Engineer: The target is a bacterial plasmid stabilization system protein: MGERRVRWTETARRDLDAIVNSIAEDSVENALAVLERLRERAESLQVAAGRGRVVPELRGLDVLQYREVIEQPWRIVYRIEADHVLVMAVRDGRRELRSLLLERLVRS

The starting binder is a nanobody: QVQLQESGGGLVQAGGSLRLSCVASGRGANPNRIVWFRQAPGKERKFVAAIAGDWTKYAESVKGRFTISRDNAKNTVHLQMNSLKPEDTAVYYCHSYDYRTGAEYWGKGTQVTVSS

Computed backbone of the complex, before any changes:
Amino acid sequence: MGERRVRWTETARRDLDAIVNSIAEDSVENALAVLERLRERAESLQVAAGRGRVVPELRGLDVLQYREVIEQPWRIVYRIEADHVLVMAVRDGRRELRSLLLERLVRS
Amino acid sequence: QVQLQESGGGLVQAGGSLRLSCVASGRGANPNRIVWFRQAPGKERKFVAAIAGDWTKYAESVKGRFTISRDNAKNTVHLQMNSLKPEDTAVYYCHSYDYRTGAEYWGKGTQVTVSS
Repeated sequence: MGERRVRWTETARRDLDAIVNSIAEDSVENALAVLERLRERAESLQVAAGRGRVVPELRGLDVLQYREVIEQPWRIVYRIEADHVLVMAVRDGRRELRSLLLERLVRS
Repeated sequence: QVQLQESGGGLVQAGGSLRLSCVASGRGANPNRIVWFRQAPGKERKFVAAIAGDWTKYAESVKGRFTISRDNAKNTVHLQMNSLKPEDTAVYYCHSYDYRTGAEYWGKGTQVTVSS
């Protein structure tokens, strides 16, 4: 296996559903385009997953295991595991992310 | 070029069921993203249901009554329509859009008529 599979936490799936459903209220076609863009960006992490930067909001707290890649305006937050990449959150980059990620870390 | 073709329409009494199919054919056909719309005479085309990978969405007016599903082996998307009402009467179209190229594909439509 020269690449890692990309998996999604249930919470990250719900993030994606919420984004797509909100857009679909105005335009189903645009919602589907966004869904595909986000899925494709996340799937690209099958290779070279180390390319994403450490989430800056967490780096300042010395929490270094979470990385992100961007599909404007959304941030795809993930963690690299031994045999897969785990997508942890998908968030609007214009919104506060630090509190949400800390909340999710406490629950894991 | 991708072609979409609907089938399964017809005349049914209120409370009945129909199963529509949308078959994708042609070079590069991919049923991963299919949206069903419907259009009653003299009215705007309205969203009914969509499927994209694991994601599905339904118009509020059809939630609980309609189910969209995909058979990737046959490049086919189905719309199972239960508990049909006269207001479901319309021409039903399947649609696919490729956001990278801007290409849109529409079927020719299939008539659904629900009598009271």

With residues numbered sequentially along each chain, where does the binder sit?

Analyst: On a helical stretch of the target from R13 to E40. It includes hydrophobic V20, V28, L32 and L35, acidic E29, E36 and E40, and basic R13, R37 and R39. All three CDRs and some framework touch it. The structures and effects on binding are all computed estimates, not measurements.

Engineer: Would Y99P, in CDR3, be a gain or a loss for binding?

Analyst: A predicted loss. The binder's Y99 lies against target A33, E36 and R37 and hydrogen-bonds to E40. With proline, no reliable binding pose emerges. Proline cannot make that hydrogen bond and also constrains the loop, and either could matter.

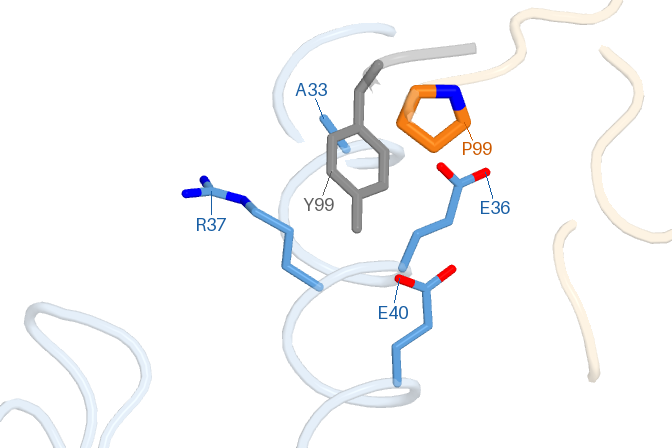
Y99P near target A33, E36, R37 and E40, with the old side chain gray, the new one orange and target residues blue. Each close-up shows one of several predicted models, with close polar atoms joined by dashes; the description keeps to bonds found in a majority of the models.

Engineer: What happens to binding with A52L, in CDR2?

Analyst: It likely drops sharply. The binder's A52 hydrogen-bonds to target R39 through its backbone, and the leucine variant cannot be placed with confidence. Leucine has the same backbone groups, so its extra bulk is the likelier problem.

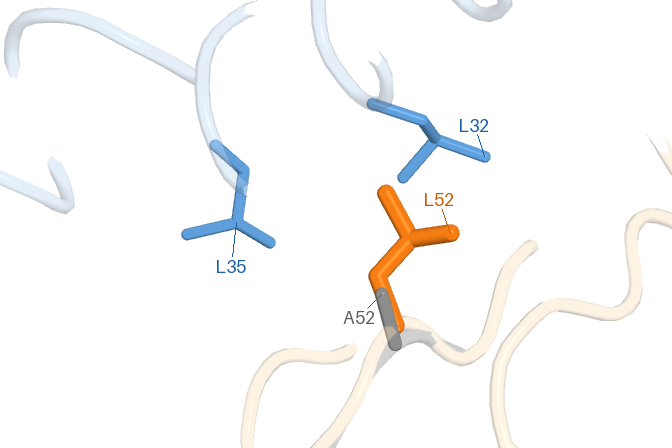
A52L laid onto the earlier design's pose, beside target L32 and L35.

Engineer: Would W55F, also in CDR2, be preferred over the current lead?

Analyst: No, the lead is predicted to bind far better. The binder's W55 rests on target V20, L32 and L35, while phenylalanine leaves the pose uncertain. The smaller ring may cover too little of this hydrophobic patch.

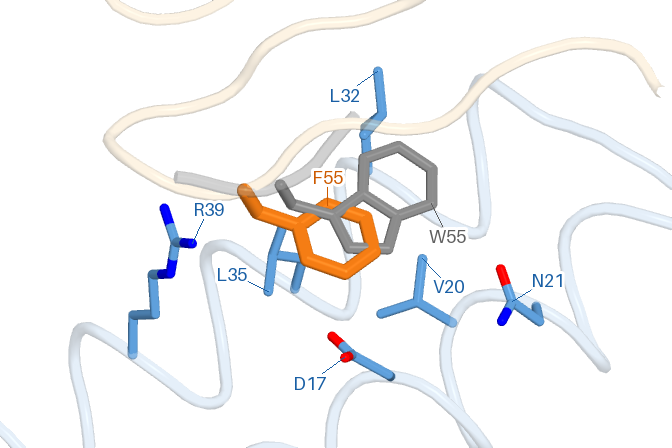
W55F among target D17, V20, N21, L32, L35 and R39.

Engineer: Does V35S, in CDR1, compromise binding?

Analyst: Yes, it is predicted to. The binder's V35 touches target V28, and the serine variant has no dependable pose. A small polar side chain is presumably a poor partner for that valine.

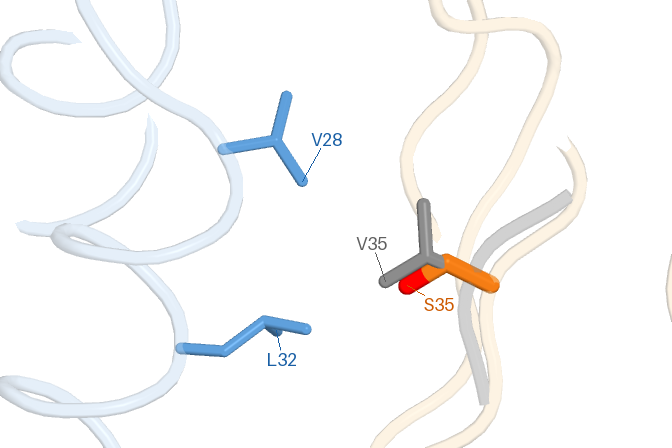
V35S laid onto the earlier design's pose, near target V28 and L32.

Engineer: Is G53F, in CDR2, a gain or a loss?

Analyst: A large predicted gain. The binder's G53 only grazes target R39, whereas phenylalanine settles against L35, E36 and R39. The ring plausibly fills unused space between the leucine and the carbon stems of the charged side chains.

The binder's R33 also gains a salt bridge to target E29, and its W55 gains contact with A24 and a hydrogen bond to N21. That apparently outweighs losing the backbone bond from binder A52 to R39 and the contact from Y99 to A33. This variant becomes the current lead.

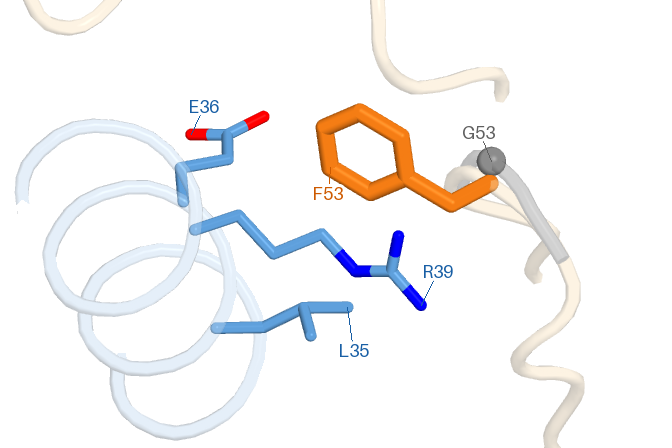
G53F beside target L35, E36 and R39.

Engineer: On that background, what does Y99R do to binding?

Analyst: It likely goes up. The binder's Y99 lies along target E36, R37 and E40, hydrogen-bonding to E40. Arginine forms salt bridges with E36 and E40 while resting on A33 and R37, although neighboring binder R100 loses its packing against E40. A long, positive side chain seems well suited to these glutamates. The current lead now carries G53F and Y99R.

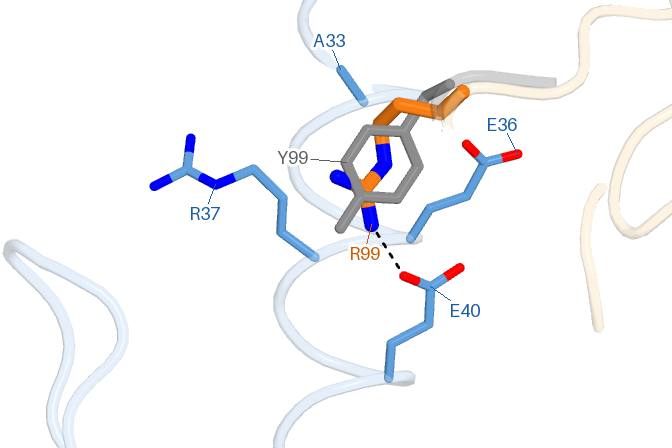
Y99R beside target A33, E36, R37 and E40.

Engineer: Would A52L be preferred now that its neighbor is phenylalanine?

Analyst: No, the current lead is expected to bind much better. The binder's A52 just brushes target L32 and L35. Leucine presses on L35 and E36, but binder F53 loses its contact with L35, and binder D54 its salt bridge to R13. The added bulk appears to displace its neighbors.

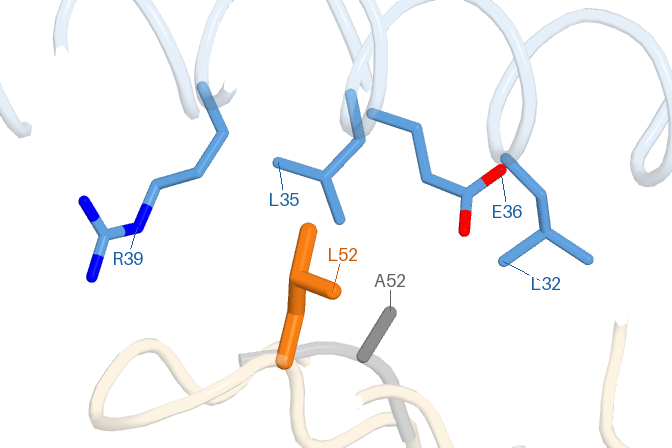
A52L near target L32, L35, E36 and R39.

Engineer: Does R100K, in CDR3, compromise binding?

Analyst: No, it is predicted to roughly match the current lead, which stays. The binder's R100 forms a salt bridge with target E40, which lysine hardly reaches. Binder D54 also loses its bridge to R13, and R99 its contact with R37. None of these seems essential here.

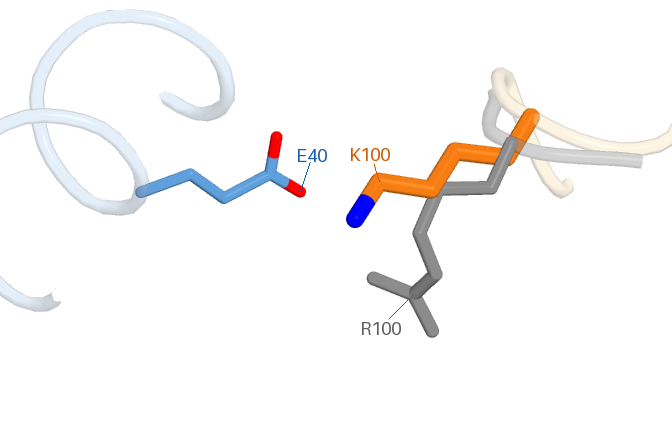
R100K near target E40.

Engineer: Would R33E, in CDR1, be a gain or a loss?

Analyst: A loss, by prediction. The binder's R33 bridges to target E29 and E36 and leans on L32. Glutamate keeps only the L32 contact and puts negative charge near acidic residues, which probably repel it. Binder R99 also picks up target L32 but loses R37 and its bridge to E40.

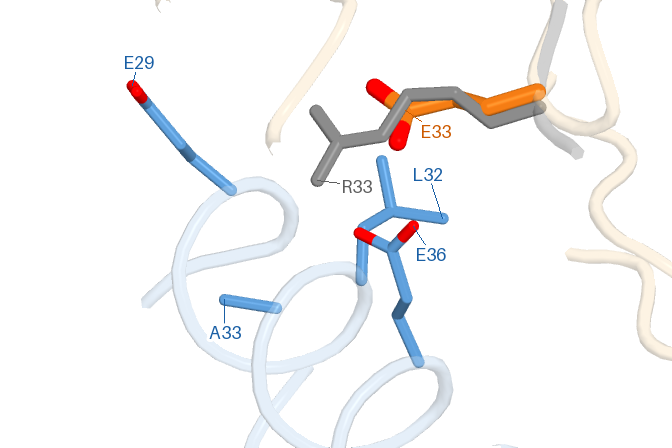
R33E among target E29, L32, A33 and E36.

Engineer: What happens to binding with R33Y?

Analyst: It likely goes down. Tyrosine lies against target L32 and E36 but cannot replace arginine's salt bridges. The binder's N32 gains packing and a hydrogen bond with E36, while its D54 loses the bridges to target R13 and R39. Neutral contacts apparently do not compensate for the ionic ones.

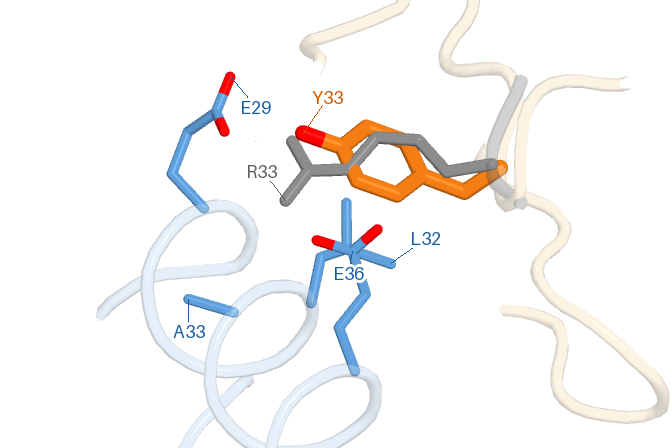
R33Y among target E29, L32, A33 and E36.

Engineer: Would R100H be preferred over the current lead?

Analyst: No, neither is predicted to bind better, so the lead stays. Histidine trades the salt bridge with target E40 for a hydrogen bond, and binder D54 loses its bridge to R13. As with lysine, position 100 looks tolerant, perhaps because binder R99 already engages E40.

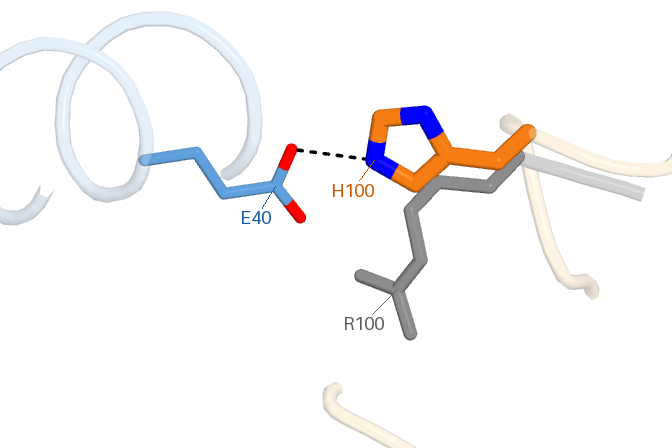
R100H near target E40.

Engineer: Does R99I compromise binding?

Analyst: Yes, severely, in the prediction. Isoleucine touches target E36 and R37, but arginine's salt bridges to E36 and E40 are gone, as is the bridge from binder R33 to E29. A short, branched hydrocarbon offers the glutamates no polar partner, which probably explains much of the drop.

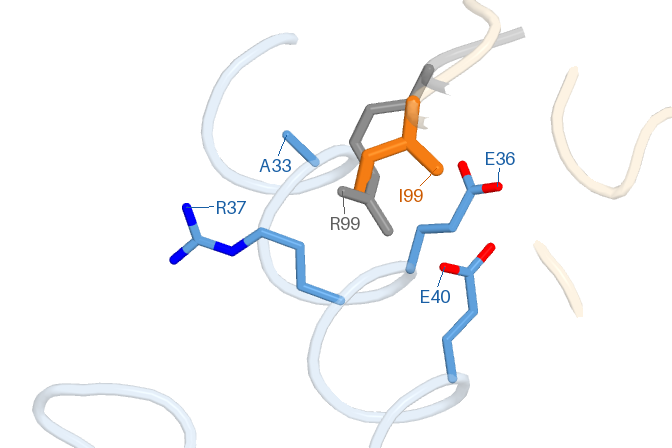
R99I beside target A33, E36, R37 and E40.

Engineer: Is R33K a gain or a loss?

Analyst: A predicted loss. Lysine keeps the salt bridge to target E36 and the contact with L32, but misses E29. Binder D54 also loses its bridges to R13 and R39. Positive charge alone seems insufficient: arginine's broad tip may be what spans E29 and E36, something none of the replacements does.

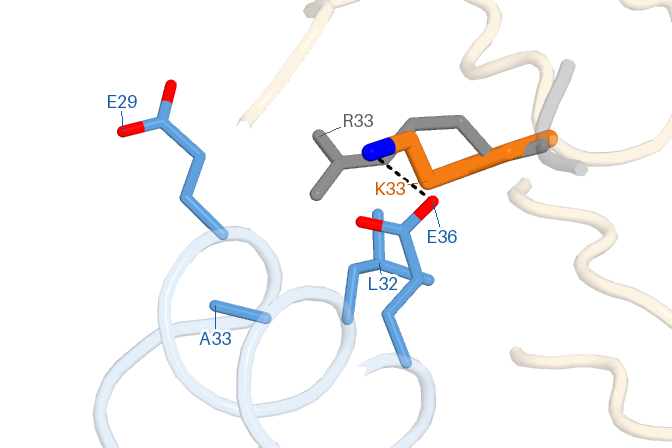
R33K among target E29, L32, A33 and E36.

Engineer: What happens to binding with N32P, in CDR1?

Analyst: It likely stays put, and the current lead is kept. The binder's N32 only skims target E36 and E40, and proline skims E36. With nothing else changing at the interface, there seems little contact to lose, and the loop appears to accept proline.

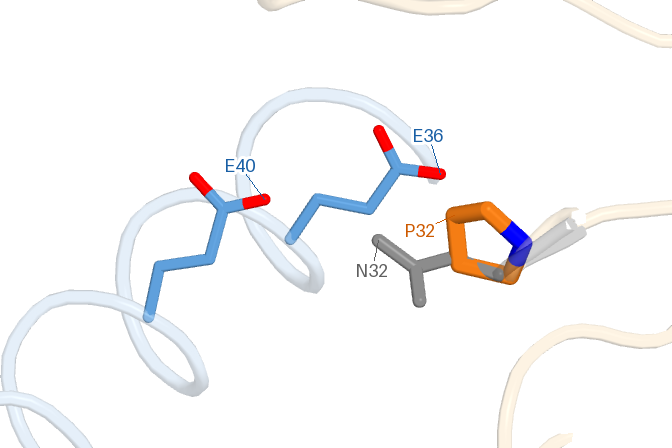
N32P near target E36 and E40.

Engineer: Would the W55N variant be preferred?

Analyst: No, the current lead is modelled as binding far better. Its W55 covers target V20, A24, L32 and L35 and hydrogen-bonds to N21. Asparagine gives no trustworthy pose. Phenylalanine offers a ring and asparagine a hydrogen-bond donor, yet each fares badly, suggesting a need for tryptophan's size, perhaps together with its ring NH.

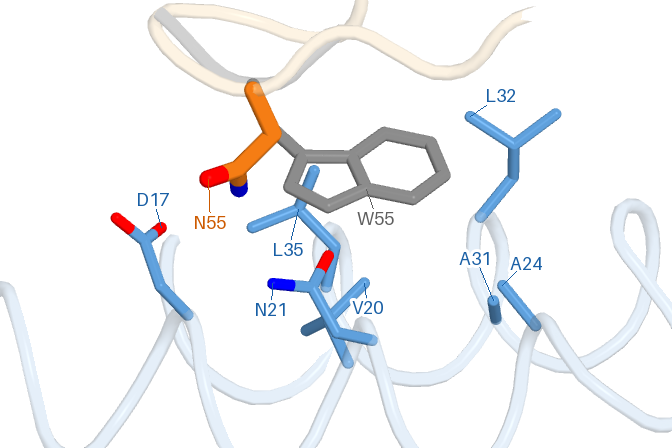
W55N laid onto the earlier design's pose, among target V20, N21, A24, L32 and L35.

Engineer: Does A52F compromise binding?

Analyst: Yes, it is expected to weaken it greatly. Where alanine makes only glancing contact, phenylalanine reaches target L32, L35, E36 and R39. However, binder F53 loses L35, and binder R33 loses its bridge to E29. As with leucine, a large residue at 52 seems to compete with F53, so touching more of the target does not mean a better fit.

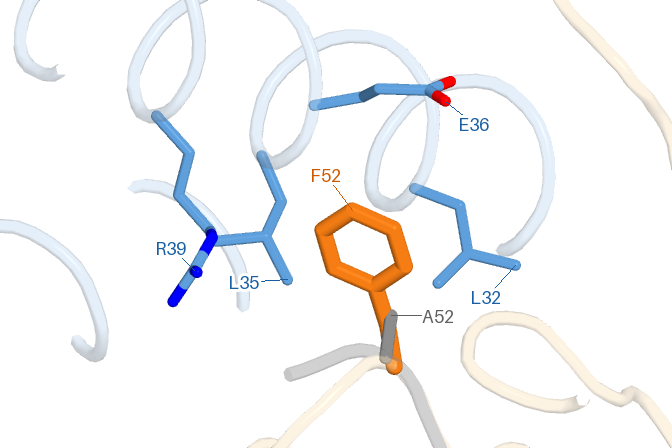
A52F beside target L32, L35, E36 and R39.

Engineer: Would R99M be a gain or a loss?

Analyst: A large predicted loss. Methionine lies along target A33, E36 and R37 but cannot form arginine's salt bridges. Binder R33 loses its bridge to E29, and a new one from binder K57 to target E25 does not make up the difference. Length and flexibility are apparently not enough. Of the residues tried at 99, the better ones, tyrosine and especially arginine, make a polar bond to E40.

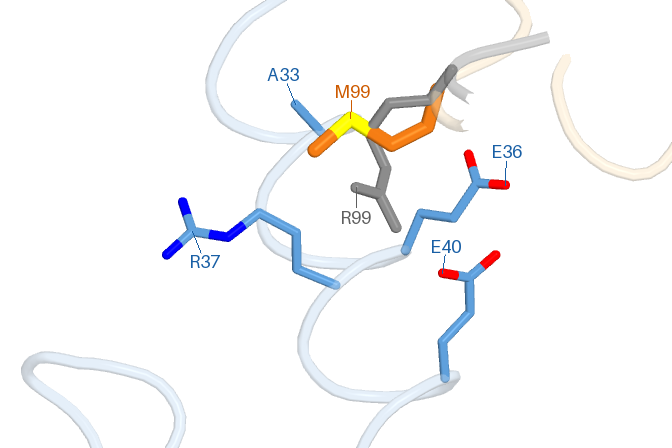
R99M beside target A33, E36, R37 and E40.

Engineer: Which design comes out best overall?

Analyst: The one carrying G53F and Y99R: QVQLQESGGGLVQAGGSLRLSCVASGRGANPNRIVWFRQAPGKERKFVAAIAFDWTKYAESVKGRFTISRDNAKNTVHLQMNSLKPEDTAVYYCHSYDRRTGAEYWGKGTQVTVSS

It is predicted to bind far better than the start, though its interface is modelled with only moderate confidence.

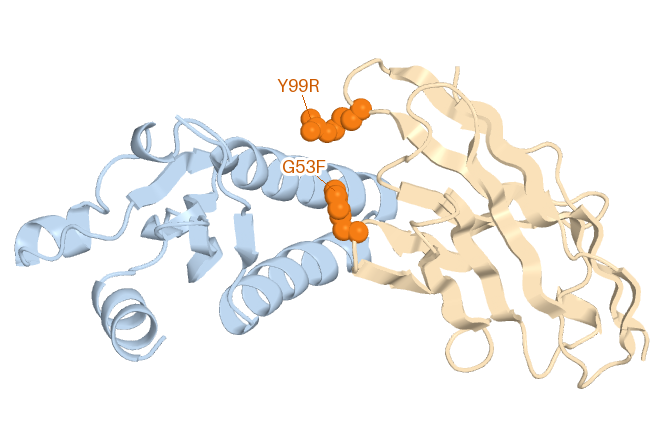
The whole final complex, with the target pale blue, the binder pale orange and the side chains changed by G53F and Y99R as orange spheres.

Engineer: What does this target want from a binder?

Analyst: The predictions favor large aromatics on its hydrophobic surface and arginines at its glutamates. In the binder's CDR2, that means tryptophan at 55, over target V20, A24, L32 and L35, and phenylalanine at 53, against L35, E36 and R39, with a small residue at 52 to leave room. Arginine is favored at binder 33, for target E29 and E36, and at 99, for E36 and E40.

The binder's F47 on target V28, K57 on A24 and D54 between R13 and R39 complete the interface. No edit tests them directly, and D54 also sits near the like charge of target D17. Binder positions 32 and 100 tolerate the replacements tried.

The predictions argue against bulk at binder 52, a smaller residue at 55, replacing R33 even with lysine, and nonpolar side chains at 99. On the evidence of the starting design, they also favor keeping valine over serine at binder 35.